# Side-chain changes in a minibinder against Cronobacter IprA

The binder covered a largely helical surface of the IprA winged helix-turn-helix domain-containing protein from Cronobacter, where aromatic and aliphatic side chains lay among serines and a few charged residues. All structures and binding effects described here were computed rather than measured, and the predictions may be mistaken.

Target sequence, possibly a single domain of the protein: MNHYPLPPRPDAQINALINAFHCHGTIKEYPRGSCLAQNEESVNILLSGSLALTRDWDNLIFFETNRPNIFGISLQSNNARFEHFRLIIKEDSLVKRISRADFLAVIEEQKLWKELSHVISFYYHVLLWKNYHFYAADSYMLVRKSLITLGEMPLESRININASQYITSTTNLSKSYVMKVIQELRKGGYIEIQRGRLITIGKLPQKY

Starting binder, 79 residues: GLTEEELKAIESPQGFMIYMMAELLKTFVEVMPKNAGDKETAKEILEYLKEAVKNLEPDVAEFFKKDVEYLEKAIKESS

Backbone model:
Amino acid sequence: MNHYPLPPRPDAQINALINAFHCHGTIKEYPRGSCLAQNEESVNILLSGSLALTRDWDNLIFFETNRPNIFGISLQSNNARFEHFRLIIKEDSLVKRISRADFLAVIEEQKLWKELSHVISFYYHVLLWKNYHFYAADSYMLVRKSLITLGEMPLESRININASQYITSTTNLSKSYVMKVIQELRKGGYIEIQRGRLITIGKLPQKY
Amino acid sequence: GLTEEELKAIESPQGFMIYMMAELLKTFVEVMPKNAGDKETAKEILEYLKEAVKNLEPDVAEFFKKDVEYLEKAIKESS
């Protein structure tokens, strides 16, 4: 059995970093649906609201948050690989943008390299967690894990989420395959779906 | 833009995640000499990457081999 828990969020380190930039950068409001490019030696700090980090050619979500966070901390000199990655604003949000040069200067001035290392380590463990639970398994296992994650949300939250769309956005699987698996699990009595929303979830089979 | 080799390596979800983890580790290694890095954490990440690369298609695994070799050397040479 995979026993790889979601890493705890390093709130103390994130808060220390965000507070260090109080007098730096430019704050802008972004309405729901806005799209910000990951580019050009900029760091984006989510101060309030919600966003997802996505890949633009297939809309794969590999990180999302509704809590303050720091994005674009890669020190790469060539950002061409990230020009296809987007920050999608999911709720009206306040975002601070700061140049990479200014970001690094503040980190050095305030001696925050350990805090930055903790945040980088956290993002690594989030990617590791996603890889173990969502991308190393066969196609059915990907759907199963995505359904379990959705089912762990409170009902009042997941009732607003289309289950098949959630699964396709969190995996690299076709909608027709996802719909087939959902229909088979529903027929078997393992899940209850009403108008595309997950209502109840039982113990899902390991193979189907 | 991305080269054909880069596109092939990151096309799958697994290859993309390994790419993202390698880039995060490169960033971690760059900040390590400034009293920021935890060398043991960097070693753990590298060991995971080495194992994860073995599970990729052989030509995709070969693409990531240079990154792994660079990172291994950089971690050993850090103080």

In the starting model, the binder's second helix ran along the target from Y135 and F62, past Y124, to L75 and W113. Its first helix lay near target R55, W57 and R81, and its third touched target Y124, L128 and Y132. Each step made one change to the current lead, meaning the best design up to that point.

1. L24P, in the middle of the binder's second helix, underperformed the starting design in silico. The leucine had rested against target Y123 and Y124, whereas the proline variant could not be placed reliably on the target. Proline lacks the backbone NH needed for helical hydrogen bonding, so it probably distorted the main contact helix. The change was dropped.

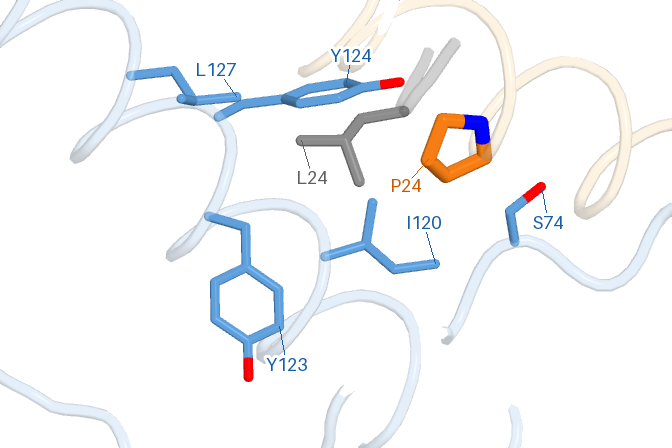
L24P near target I120, Y123 and Y124, with the old side chain gray, the new one orange and target residues blue, as in all close-ups. These views use one predicted model apiece and draw its polar contacts as dashes; the text follows the consensus of the predictions, so the two can differ.

2. L24W, at the same position, was predicted to bind about as well as the starting design. Tryptophan kept the packing against target Y123 and Y124, reached L127 and hydrogen-bonded to S74. Elsewhere, binder D38 gained a hydrogen bond to target S117, while binder Q14 stopped packing against target Y135. The site appeared to have room for a large ring without rewarding it, and leucine stayed.

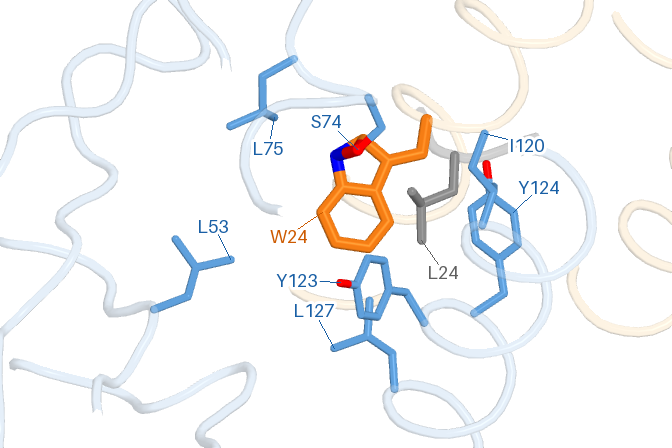
L24W among target S74, Y123, Y124 and L127.

3. With T27K, one turn further along the second helix, predicted binding was worse. Threonine had touched target L75 and hydrogen-bonded to its backbone; with lysine, no dependable bound arrangement emerged. A long, charged side chain was probably a poor substitute for a short hydroxyl-bearing one so close to the target's main chain. The starting design remained the current lead.

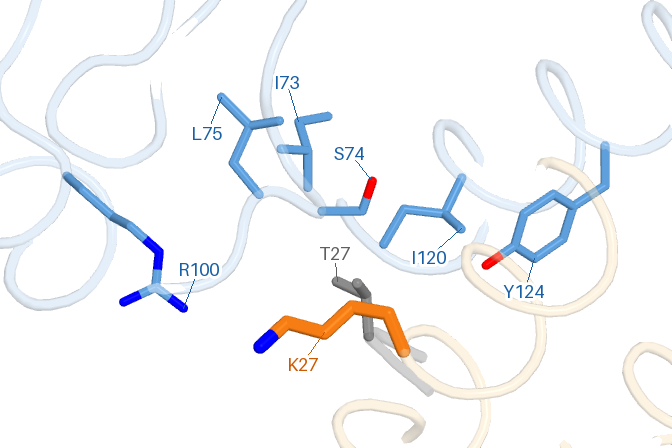
T27K beside target S74, L75 and I120.

4. Y48I, in the third helix, made no appreciable difference in silico. Tyrosine had lain against target L128 and Y132, and isoleucine kept only L128. Binder E30 gained a hydrogen bond to target Q76, and binder K26 no longer sat close to the like charge of target R81. These shifts may have offset the lost packing, or the Y132 contact may have mattered little. The change was not kept.

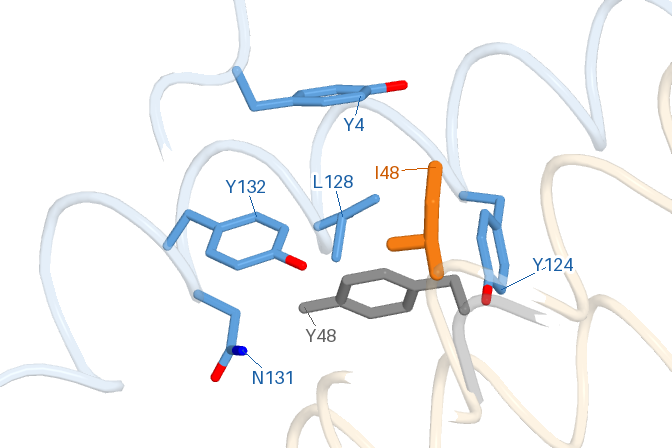
Y48I with target Y4, L128 and Y132.

5. M21Y, in the second helix, was predicted to bind worse than the current lead. Methionine had fitted against target Y124, L127 and L128, but the tyrosine variant's position on the target was uncertain. A flexible side chain can bend to follow such a hydrophobic patch, which a rigid ring with a polar tip plausibly could not. Methionine was retained.

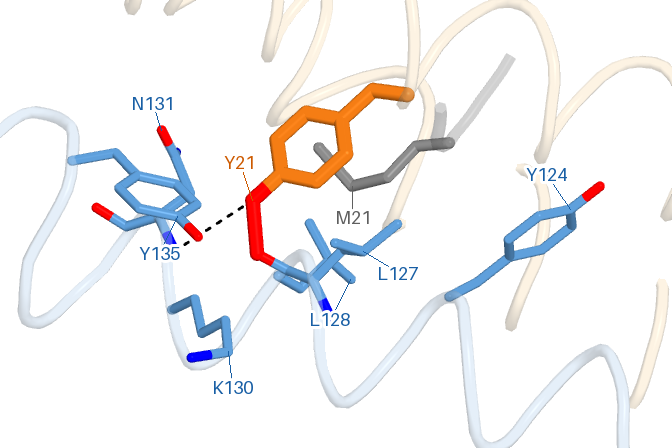
M21Y near target Y124, L127 and L128.

6. E11D, in the first helix, performed on a par with the current lead in silico. Glutamate had only grazed target R55 and N172, while aspartate hydrogen-bonded to R55 through its own backbone. The charge was unchanged and the bond required no particular side chain, which may explain the neutral result. Glutamate stayed.

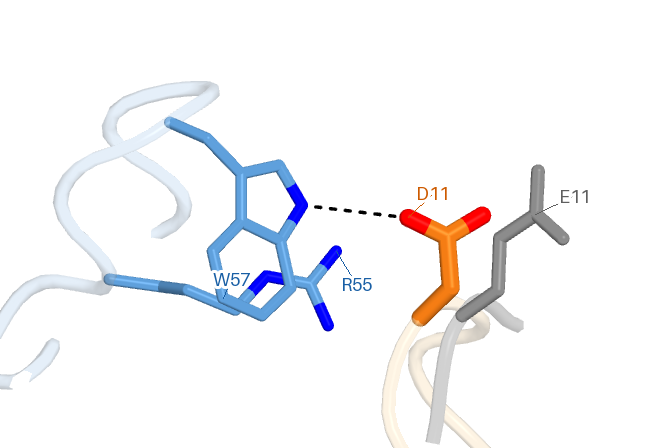
E11D beside target R55 and W57.

7. T27R, in the second helix, underperformed in silico. In place of threonine's packing and hydrogen bond at target L75, the model offered no trustworthy complex. Arginine is a capable hydrogen-bond donor, but it shares lysine's length and positive charge, and the two results suggested that this site suited neither such side chain. Threonine was kept.

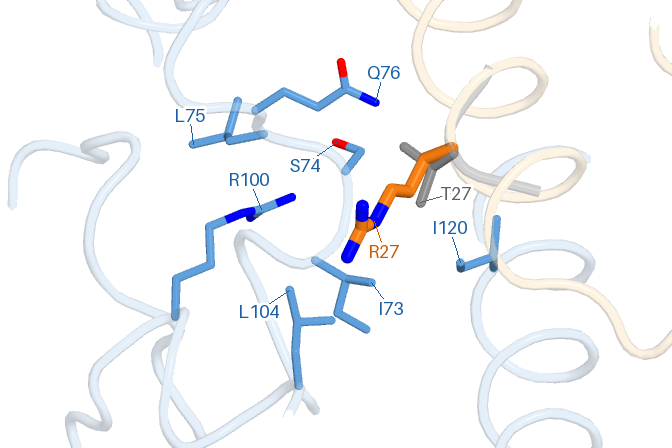
T27R with target S74, L75, R100 and L104.

8. K34W, in the loop after the second helix, lowered predicted binding. Lysine had lain against target W113, and the variant gave no convincing placement. A lysine can offer an indole ring both an aliphatic stem and a positive charge, and a second bulky indole may have been unable to reproduce that pairing. The starting design was still the current lead.

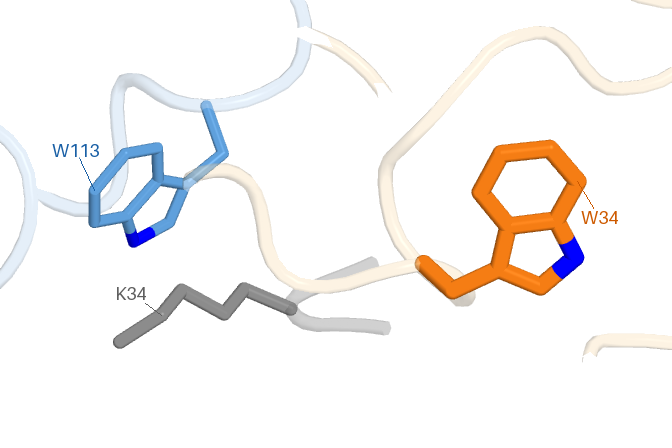
K34W near target W113, with the variant laid onto the earlier design's pose.

9. Y19K, in the second helix, outperformed the starting design in silico by a wide margin. Tyrosine had leaned on target R81, whereas lysine lay against F82. Binder F16 added packing against target W57 and F82, and binder M20 against target L127, although the salt bridge from binder E23 to target R81 disappeared. Removing the ring may have let the helix settle more closely onto the hydrophobic surface, though the contacts did not fully explain the size of the gain. This variant became the current lead.

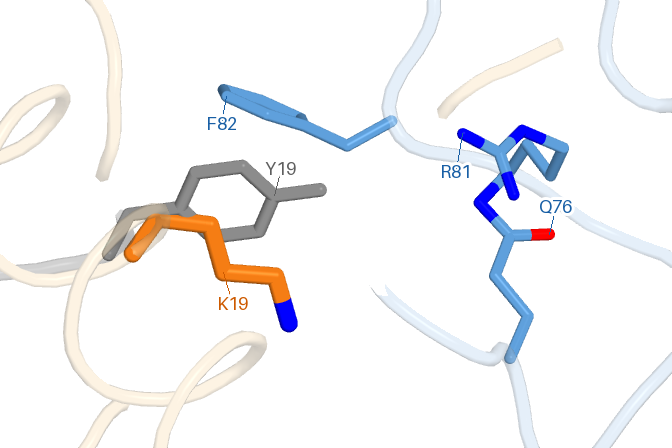
Y19K with target Q76, R81 and F82.

10. N35E, in the loop between the second and third helices, was predicted to bind worse than the new lead. In that lead, asparagine had touched target W113 and K114 and hydrogen-bonded to S117; glutamate made no consistent contact. Binder T27 also lost its hydrogen bonds to target S74 and the L75 backbone, and binder L24 traded target I120 for S74. New packing by binder V31 on target L104 and binder M32 on target W113 apparently did not compensate. The charge may have displaced the loop and shifted the adjoining helix, and the change was discarded.

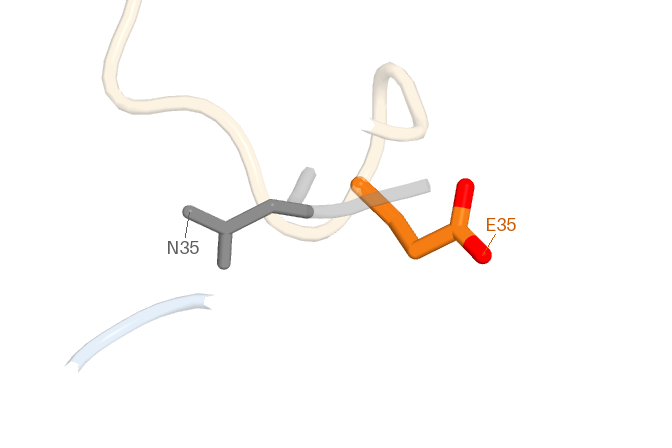
N35E, with the old binder laid onto the new pose and no target residue near enough to draw.

11. V31I, near the end of the second helix, improved predicted binding. Valine had touched only target W113, while isoleucine also reached L116 and S117. Binder F28 lost its contact with target S121. The extra carbon probably filled spare room while preserving the branched, nonpolar character of the position. The change was carried forward with Y19K.

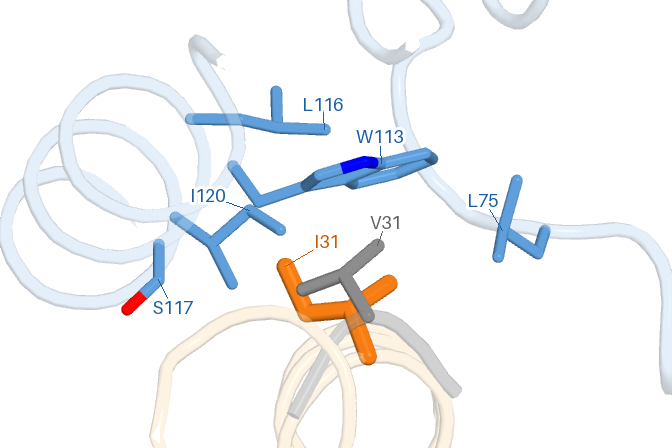
V31I among target W113, L116 and S117.

12. I45K, in the third helix, outperformed the current lead in silico. Isoleucine had packed against target Y124 and H125, with a hydrogen bond from its backbone to Y124. Lysine preserved the Y124 interactions, lay along S121 and hydrogen-bonded to S121 and H125, while binder F28 lost contact with target S117. Its stem seemed to take over the packing role as its amine found polar partners that isoleucine could not use. I45K joined Y19K and V31I in the current lead.

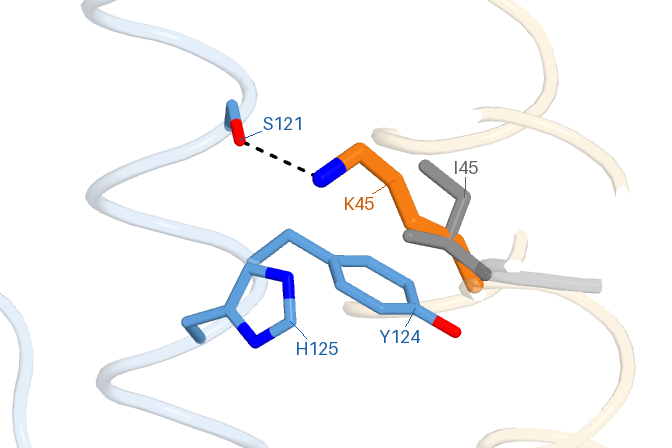
I45K beside target S121, Y124 and H125.

13. Y48L, also in the third helix, left predicted binding about the same. Tyrosine by then touched target Y4, H125 and L128; leucine kept Y4 and L128, and binder Q14 gained a contact with target A136. As with isoleucine earlier, an aliphatic side chain that still reached L128 appeared sufficient. The current lead kept its tyrosine.

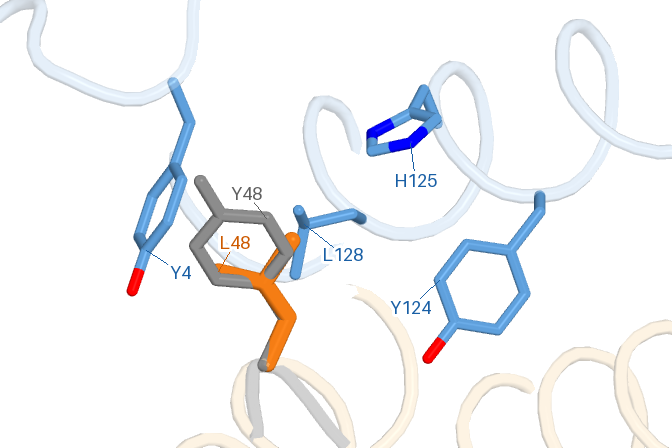
Y48L near target Y4, H125 and L128, with the old binder laid onto the new pose.

14. L2F, in the binder's N-terminal loop, roughly matched the current lead in silico. Leucine had just brushed target R81 and H84, whereas phenylalanine packed against both and against A80. Meanwhile binder K19 moved from target F82 to R81, and binder F16 also lost F82. The added contact at the edge may have been cancelled by those losses, or neither may have counted for much. The change was not adopted.

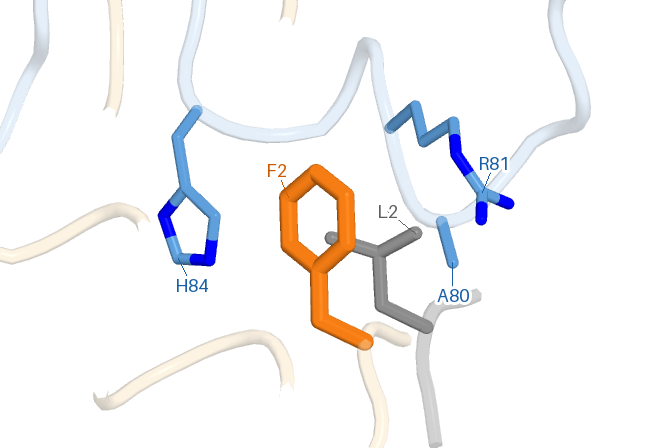
L2F with target A80, R81 and H84.

15. M20S, in the second helix, was predicted to bind about as well as the current lead. Methionine had contacted target F62, F82 and L127, while serine touched only F85, and binder L2 picked up target F82. The contacts did not explain why giving up so much hydrophobic packing cost so little. Methionine remained.

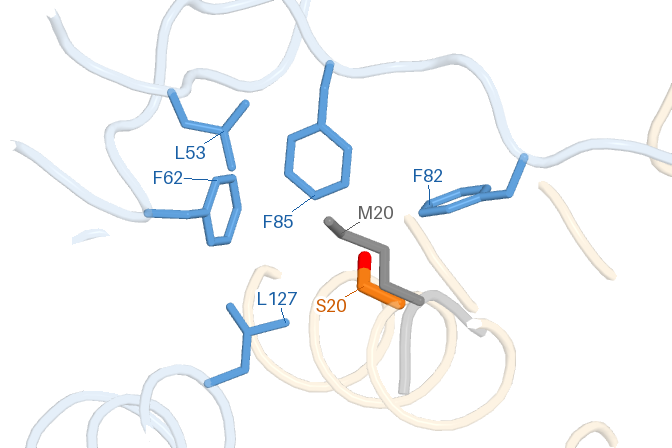
M20S among target F62, F82, F85 and L127.

The best design overall came from step 12 and carried Y19K, V31I and I45K. It was predicted to bind far better than the starting design, and its interface was modelled with confidence.

Final binder: GLTEEELKAIESPQGFMIKMMAELLKTFVEIMPKNAGDKETAKEKLEYLKEAVKNLEPDVAEFFKKDVEYLEKAIKESS

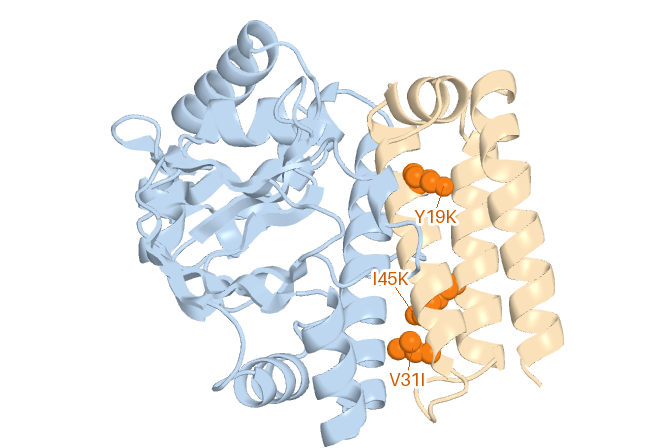
The whole final complex, with the target pale blue, the binder pale orange and the side chains changed by Y19K, V31I and I45K as orange spheres.

Taken together, the predictions favored a binder whose second helix laid a mostly hydrophobic face along the target. Binder F16 and M17 covered the region around target F62, although neither was varied. Further along, the preferred side chains were a flexible methionine at binder position 21, leucine or equally tryptophan at 24, a short hydrogen-bonding threonine at 27 beside target S74 and L75, and isoleucine over valine at 31 beside target W113. Lysine in place of tyrosine at 19 gave the largest predicted gain, and lysine at 45 suited the mixed surface of target S121, Y124 and H125. In the binder's loop, the models favored keeping K34 and N35.

The predictions disfavored proline at binder position 24, tyrosine at 21, long positive side chains at 27, tryptophan at 34 and glutamate at 35. Positions 2, 11, 20 and 48 tolerated the changes tried without benefiting from them, and larger rings at 2 and 24 added contacts without improving predicted binding.